Designing a minibinder against co-chaperonin GroES

The target is co-chaperonin GroES from Bacteria candidate phyla.

Target sequence: MSKKVQPLGDKLLVRPYSKEEKTESGIILPETSSKERPEEGEVLAMGNGARDDSGKLIPIEDVTVGDRVVFTKYGPQEIKVDGEELLIVSIKDILAKIEE

Starting binder: SEYLERFRRIFLELIEDFSEEDKKFLEEYFEEYEEYVRENGLTSAIEMVLAMQRVMYRINIDFFERHPDEEEQRKLRRFLRELQRRMLEVVNQ

Structure prediction before any mutation:
Amino acid sequence: MSKKVQPLGDKLLVRPYSKEEKTESGIILPETSSKERPEEGEVLAMGNGARDDSGKLIPIEDVTVGDRVVFTKYGPQEIKVDGEELLIVSIKDILAKIEE
Amino acid sequence: SEYLERFRRIFLELIEDFSEEDKKFLEEYFEEYEEYVRENGLTSAIEMVLAMQRVMYRINIDFFERHPDEEEQRKLRRFLRELQRRMLEVVNQ
Repeated sequence: MSKKVQPLGDKLLVRPYSKEEKTESGIILPETSSKERPEEGEVLAMGNGARDDSGKLIPIEDVTVGDRVVFTKYGPQEIKVDGEELLIVSIKDILAKIEE
Repeated sequence: SEYLERFRRIFLELIEDFSEEDKKFLEEYFEEYEEYVRENGLTSAIEMVLAMQRVMYRINIDFFERHPDEEEQRKLRRFLRELQRRMLEVVNQ
């Protein structure tokens, strides 16, 4: 098994969609005056989850590798892997999954 | 262990909808997963799910190279989603 970047804890590795990809996904883009518009992307990898009050590890269950997600613009940490721009996103910043 | 056998059955059930060539491709990843579980002495269901999530990352990348079209990509996403869901059901029992 091999892996380039493994997020920790409640973090996800997300590939953000370009503007062209967002348009092709069928999401209607509003007029572009707001800096607070959510981002969209694909979940590439997942952290191990978080421990509850009793110390039990609770894995990330709401999303899965391959999911298309909508997430807040504020908070994600940008990283570069093999020349590709990727994001580290907390599960708490995931707003929705795009259902197919 | 009993977990590994249960996860094998889940995986094999979920790949039945793929072509014979794609089943073979997916089974090779499960074989690598099984070897990893044995070599690293994983004994808990949660450890095995976490290991599978790392394999799912590789599957997702490599399957895209084989089938970049949207229809096959939706099929893969359904498979990955159902795989995680069913494995986590085992963890939560």

Every structure and effect here comes from a computer prediction, with nothing measured in a lab.

Variant 1. What does p.Glu70His + p.Arg77Tyr do to the starting binder? Binder Glu70 forms a salt bridge with target Arg68, while binder Arg77 pairs with target Glu100 and lies against target Gly66 and Arg68.

Result: Computed binding goes down sharply, so the starting design remains the running best. The variant cannot be placed reliably on the target. Removing both charged partners is a plausible cause, though their effects cannot be separated.

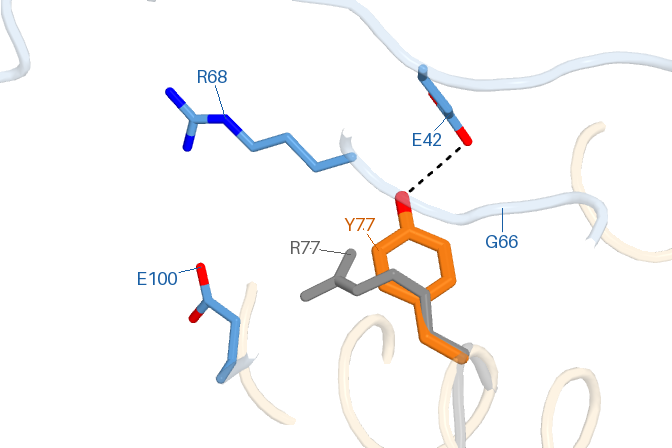
Binder p.Arg77Tyr, with the old side chain in gray, the new one in orange, and target Glu42, Gly66, Arg68 and Glu100 in blue. Each close-up shows one of several predicted models, with close polar atoms joined by dashes; the text counts only contacts that most of the models share.

Variant 2. How does p.Leu50Gln + p.Glu70Asp fare? Leu50, on the binder's third helix, rests against target Asn48, and Glu70, on its fourth, pairs with target Arg68.

Result: The pair is predicted to destabilize the complex severely and is dropped. No dependable arrangement emerges. Aspartate keeps the charge but may lack the reach, and glutamine may fit poorly where leucine sat.

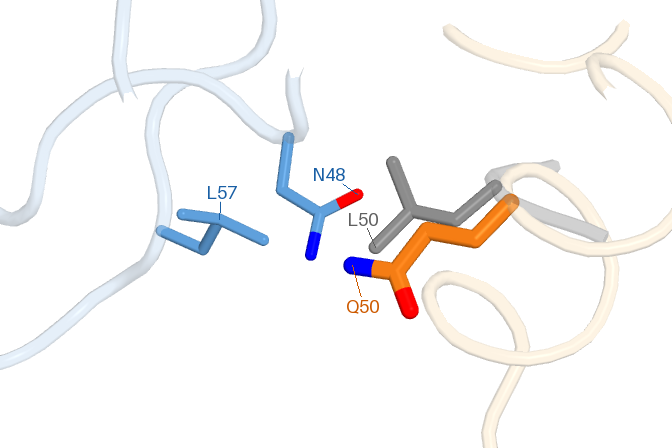
Binder p.Leu50Gln beside target Asn48 and Leu57.

Variant 3. What follows from the charge reversals p.Glu35Arg + p.Arg74Glu? Binder Glu35, on the second helix, has no lasting target contact, while binder Arg74 leans on target Glu100.

Result: Computed binding falls steeply, leaving the binder's position uncertain, and neither mutation is kept. A glutamate close to target Glu100 could be repelled by it.

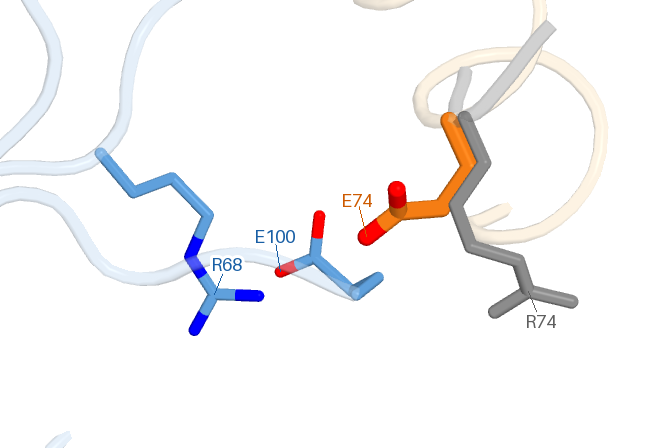
Binder p.Arg74Glu with target Arg68 and Glu100.

Variant 4. Does p.Asn60Leu + p.Arg74Glu help or hurt? Binder Asn60 hydrogen-bonds to target Glu42 and touches target Val65, and binder Arg74 meets target Glu100.

Result: A large loss of computed binding rules this variant out, and its contacts cannot be trusted. Leucine's side chain cannot supply the hydrogen bond, and the new glutamate may again face repulsion.

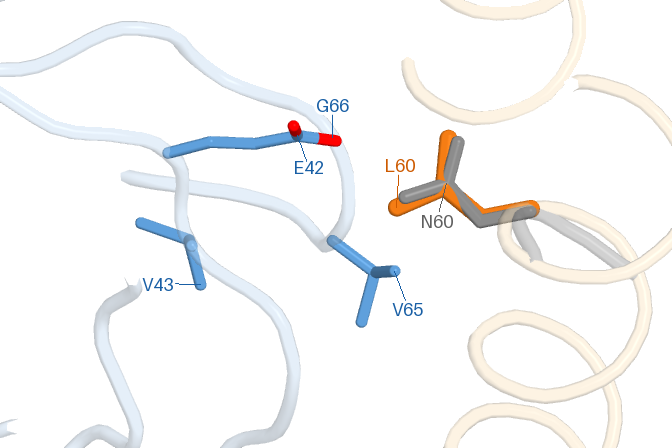
Binder p.Asn60Leu, overlaid on the earlier design's pose, near target Glu42, Val65 and Gly66.

Variant 5. What happens with p.Arg77Met + p.Gln84Glu, both on the fourth helix? Binder Arg77 pairs with target Glu100, while binder Gln84 hydrogen-bonds to the target's Thr64 and Val63 backbone.

Result: These mutations are predicted to destabilize the complex greatly and are discarded. No clear binding mode is found. Methionine cannot form a salt bridge, and glutamate lacks glutamine's hydrogen-bond donor, so either could be responsible.

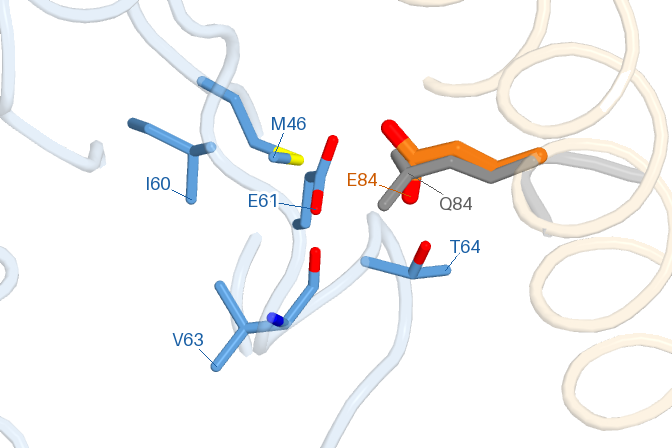
Binder p.Gln84Glu, overlaid on the earlier design's pose, near target Glu61, Val63 and Thr64.

Variant 6. What does p.Asn60Tyr + p.Asn92His do? Binder Asn60 contacts target Glu42 and Val65, while binder Asn92, near the end of the fourth helix, only grazes target Glu61.

Result: Computed binding goes up, and this becomes the running best. Binder Tyr60 keeps the hydrogen bond to target Glu42 and nestles against target Glu42, Leu44, Val65 and Gly66. Binder His92 hydrogen-bonds to target Glu61, while binder Arg77 stops resting on target Arg68. Tyrosine's ring and hydroxyl seem suited to a partly nonpolar, partly acidic patch, but either mutation could supply the gain.

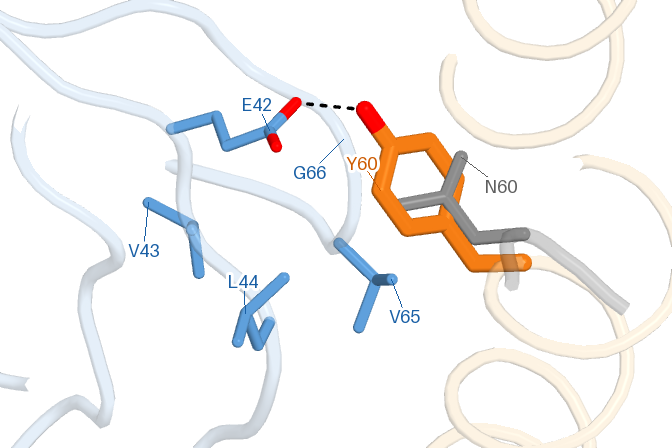
Binder p.Asn60Tyr among target Glu42, Leu44, Val65 and Gly66.

Variant 7. With binder Tyr60 and His92 carried forward, how does p.Met56Ile + p.Arg81Trp fare? Binder Met56 touches target Val65, and binder Arg81 lies against target Thr64 and forms a salt bridge with target Asp67.

Result: Computed binding drops far below the running best, which stands. The binder has no credible placement. Tryptophan gives up the charge pair, and branched isoleucine may fit less easily than flexible methionine.

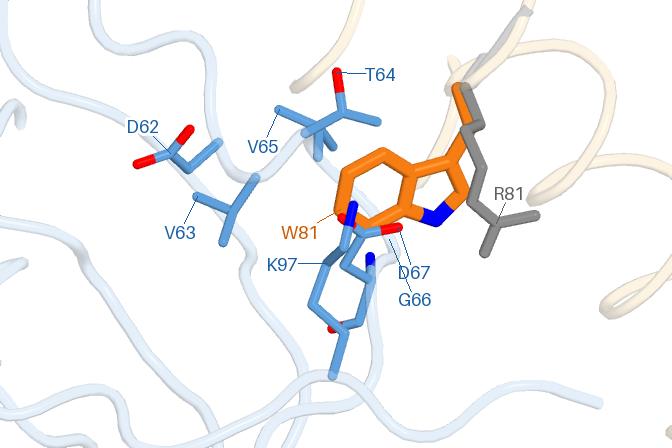
Binder p.Arg81Trp, overlaid on the earlier design's pose, near target Thr64, Asp67 and Lys97.

Variant 8. What comes of shortening side chains with p.Ile46Ala + p.Gln84Asn? Binder Ile46 brushes target Lys56, Leu57 and Pro59, and binder Gln84 hydrogen-bonds to target Val63 and Thr64.

Result: The combination is predicted to destabilize the complex strongly and is set aside. Its contacts are unresolved, but asparagine may be too short to make glutamine's hydrogen bonds.

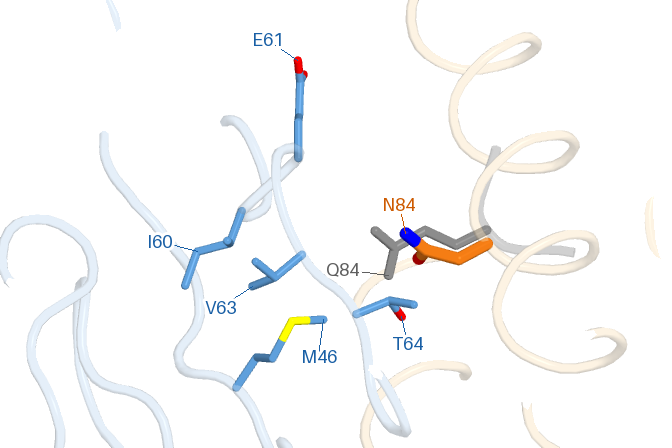
Binder p.Gln84Asn with target Met46, Val63 and Thr64.

Variant 9. How does the complex respond to p.Leu50Val + p.Gln53His? In the running best, binder Leu50 touches target Asn48, Leu57 and Pro59, and binder Gln53 rests on target Met46.

Result: Computed binding is essentially unchanged, and the running best stays. Binder Val50 touches only target Asn48, while binder His53 still meets target Met46. The packing that survives may be enough.

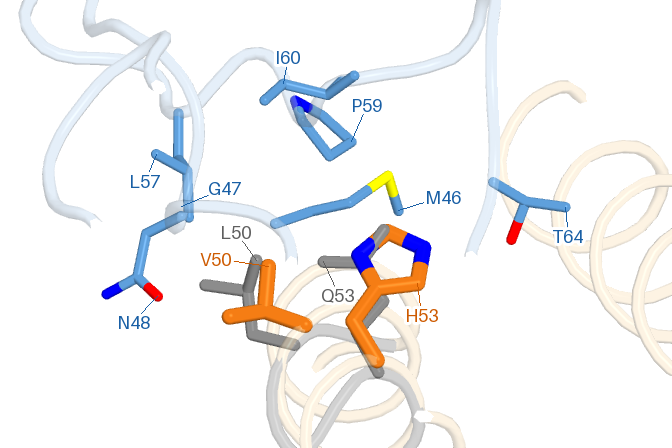
Binder p.Leu50Val + p.Gln53His near target Met46, Asn48, Leu57 and Pro59.

Variant 10. What is the effect of p.Tyr36Phe + p.Gln84Asn? Binder Tyr36, on the second helix, makes no consistent target contact, whereas binder Gln84 bonds to the target's Val63 backbone and Thr64.

Result: Computed binding goes down, so the pair is dropped. Binder Asn84 touches target Thr64 but makes neither hydrogen bond, suggesting that reach matters. Elsewhere, binder Arg77 gains a salt bridge to target Glu42, binder Tyr60 stops packing against that residue, and binder Arg81 loses its bridge to target Asp67.

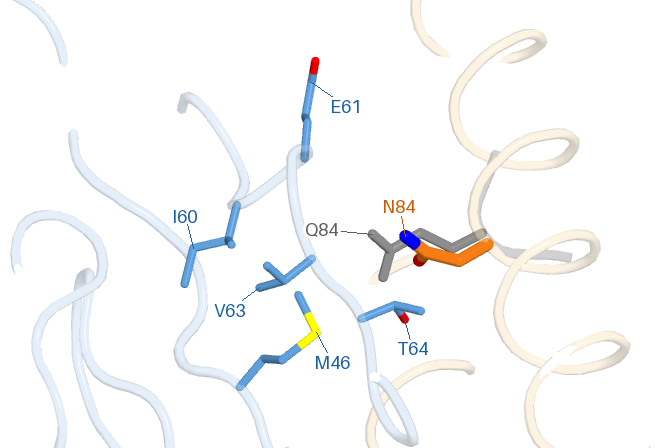
Binder p.Gln84Asn beside target Ile60, Val63 and Thr64.

Variant 11. What about p.Ile59Met + p.Gln84Asn? Binder Ile59, on the third helix, has no regular partner on the target, and binder Gln84 hydrogen-bonds to target Val63 and Thr64.

Result: Computed binding falls a long way, and the variant is discarded. Binder Met59 finds no steady contact, and binder Asn84 merely rests on target Thr64. Binder Glu70 is no longer near target Glu100. The missing hydrogen bonds probably contribute, but the contacts do not explain why the loss exceeds that of variant 10.

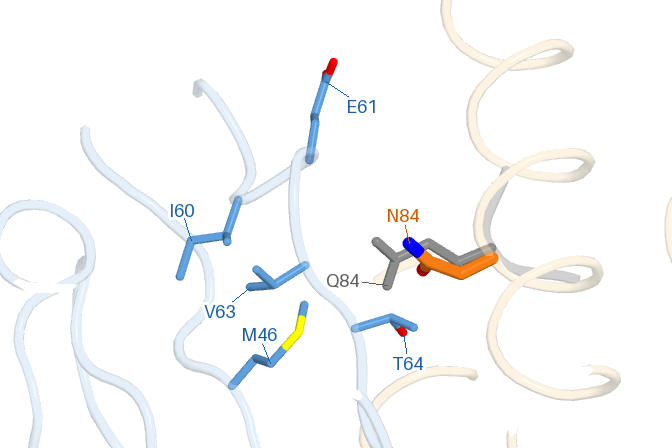
Binder p.Gln84Asn with target Glu61, Val63 and Thr64.

Variant 12. Does p.Val49Ile + p.Arg54Met change the picture? Binder Val49 has no persistent target contact, while binder Arg54 lies along target Gln6 and hydrogen-bonds to target Asn48.

Result: The mutations are predicted to destabilize the complex heavily and are not kept. No trustworthy structure of the complex emerges. Methionine's inability to replace arginine's hydrogen bond may matter, as may the extra bulk of isoleucine.

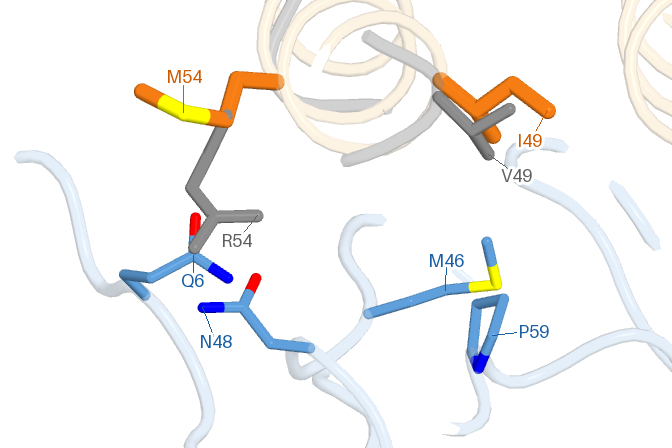
Binder p.Val49Ile + p.Arg54Met near target Gln6, Met46, Asn48 and Pro59.

Variant 13. Where does p.Leu80Phe + p.Gln84Asn lead? Binder Leu80 sits against target Val65, one helical turn from binder Gln84 and its bonds to target Val63 and Thr64.

Result: Computed binding decreases, and the running best holds. Binder Phe80 keeps the contact with target Val65, while binder Asn84 again touches target Thor64 without hydrogen bonding. The shorter amide is the likelier cause, although it is not tested alone.

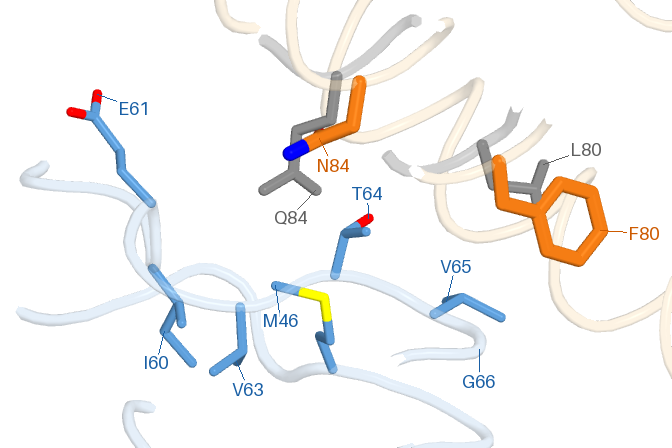
Binder p.Leu80Phe + p.Gln84Asn beside target Val63, Thr64 and Val65.

Variant 14. What happens with p.Arg77Ser + p.Leu88Ser? Binder Arg77 touches target Gly66 and pairs with target Glu100, close to the like-charged target Arg68. Binder Leu88 rests on target Glu61.

Result: Computed binding plunges, with no reliable placement, and both serines are rejected. Serine is small and uncharged, so it probably replaces neither the salt bridge nor the packing.

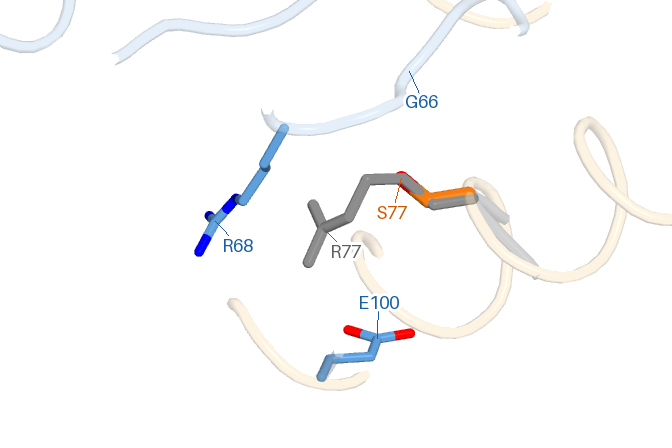
Binder p.Arg77Ser, overlaid on the earlier design's pose, near target Gly66, Arg68 and Glu100.

Variant 15. How does p.Arg78Lys + p.Leu88Ala fare? Binder Arg78 has no stable contact with the target, while binder Leu88 lies against target Glu61.

Result: This pair is predicted to destabilize the complex greatly and is dropped. Binder Lys78 also lacks a partner, binder Ala88 only skims target Glu61, and binder Arg74 no longer rests on target Glu100. Leucine's bulk may be needed to cover the nonpolar stem of target Glu61.

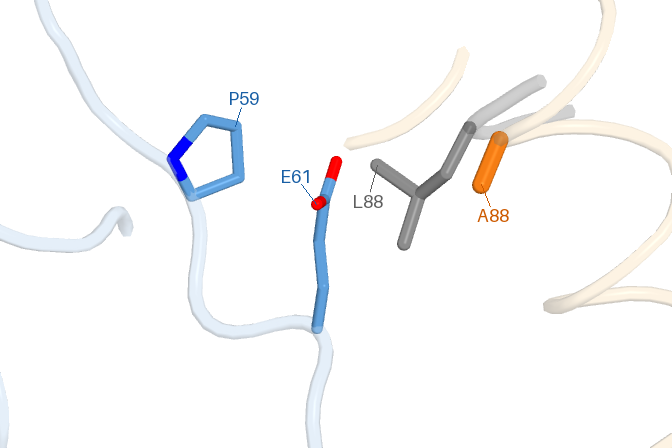
Binder p.Leu88Ala with target Pro59 and Glu61.

Variant 16. What does p.Arg77Tyr + p.Gln84Ile do? Binder Arg77 contacts target Gly66 and Glu100, and binder Gln84 hydrogen-bonds to target Val63 and Thr64.

Result: Computed binding goes down sharply, leaving the running best in place. How the variant would sit is unclear. Neither new side chain can reproduce the old polar interactions, which suggests that bulk alone is insufficient.

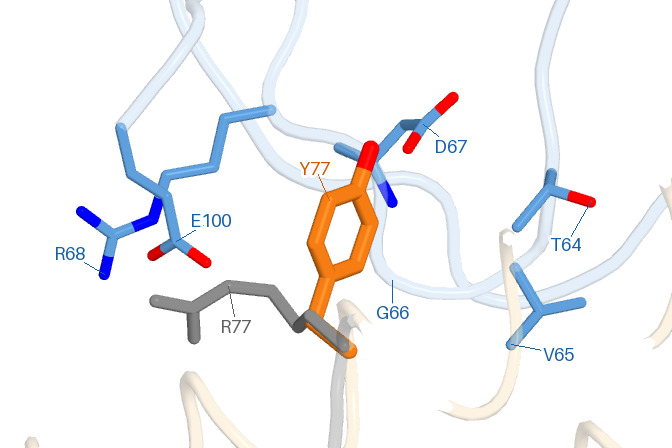
Binder p.Arg77Tyr, overlaid on the earlier design's pose, near target Gly66, Arg68 and Glu100.

Variant 17. What follows from p.Ile46Val + p.Leu50Thr? Binder Ile46 lightly touches target Lys56, Leu57 and Pro59, and binder Leu50 meets target Asn48, Leu57 and Pro59.

Result: Computed binding holds about level, so the pair is not adopted. Binder Val46 settles onto target Leu57 and Pro59, while binder Thr50 retains only target Asn48. Binder Gln53 gains a hydrogen bond to the backbone of target Ile60, and binder Glu70 is no longer near target Glu100. Gains and losses may cancel.

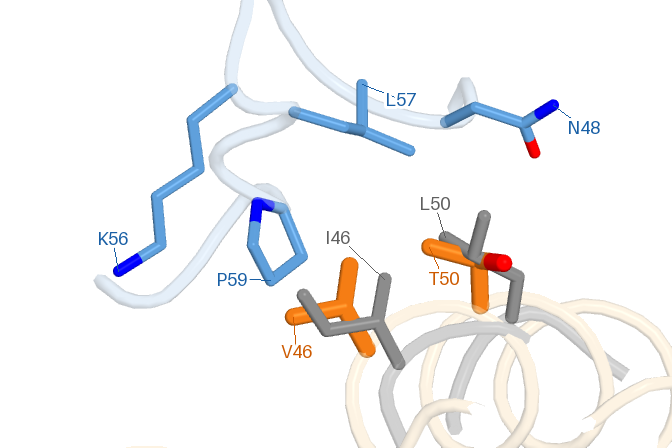
Binder p.Ile46Val + p.Leu50Thr near target Asn48, Lys56, Leu57 and Pro59.

Variant 18. And what of p.Ile46Ala + p.Leu50Val? Again, binder Ile46 grazes target Lys56, Leu57 and Pro59, while binder Leu50 rests on target Asn48, Leu57 and Pro59.

Result: The pair is predicted to stabilize the complex and joins the running best. Binder Ala46 and Val50 both fit against target Leu57 and Pro59, and the valine also keeps target Asn48. Binder Val49 now reaches target Pro59, and binder Gln53 bonds to the backbone of target Ile60. Target Glu100 loses both its packing with binder Arg74 and its closeness to binder Glu70. Smaller nonpolar side chains may let the third helix sit closer. Each mutation appeared earlier without a gain, so its partner seems to matter.

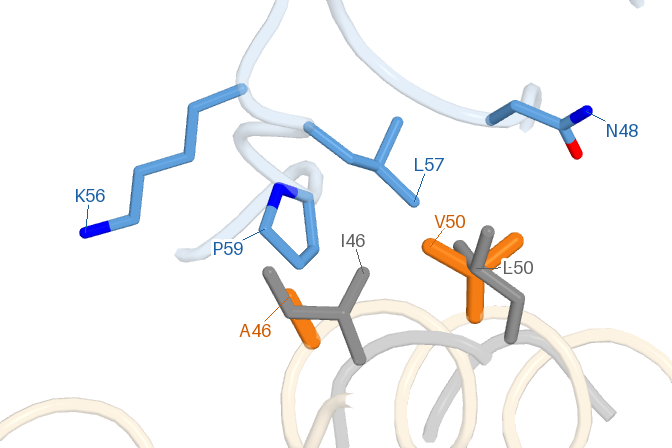
Binder p.Ile46Ala + p.Leu50Val near target Asn48, Lys56, Leu57 and Pro59.

The best design overall is variant 18, which carries p.Ile46Ala + p.Leu50Val + p.Asn60Tyr + p.Asn92His. Its computed binding is far above that of the starting binder, and its interface is predicted with confidence.

Final binder: SEYLERFRRIFLELIEDFSEEDKKFLEEYFEEYEEYVRENGLTSAAEMVVAMQRVMYRIYIDFFERHPDEEEQRKLRRFLRELQRRMLEVVHQ

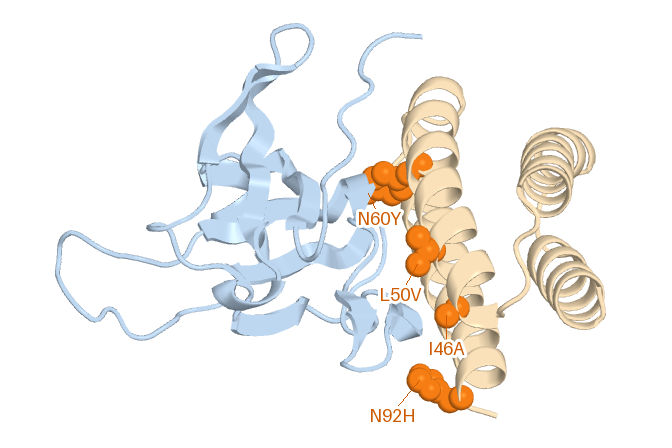
The whole final complex, with the target in pale blue, the binder in pale orange and the side chains that differ from the start as orange spheres.

On the binder's third helix, the predictions favor small nonpolar residues at 46 and 50 together, against target Leu57 and Pro59, and tyrosine at 60, spanning target Glu42, Leu44 and Val65. Binder Gln53 and Arg54 add hydrogen bonds, binder Met56 covers target Val65, and binder Tyr57 covers target Leu13, Leu44 and Ala45.

On the fourth helix, they favor arginines at 77 and 81 for target Glu100 and Asp67, and a glutamine at 84 long enough to bond to target Val63 and Thr64. Binder Leu80 and Leu88 provide packing against target Val65 and Glu61, and binder His92 hydrogen-bonds to the latter.

Because the mutations came in pairs, each single-position lesson is an inference. With that caution, the predictions argue against removing binder arginines 54, 77 or 81, replacing binder Glu70 or Gln84, putting an acid at binder position 74, or shrinking binder Leu88.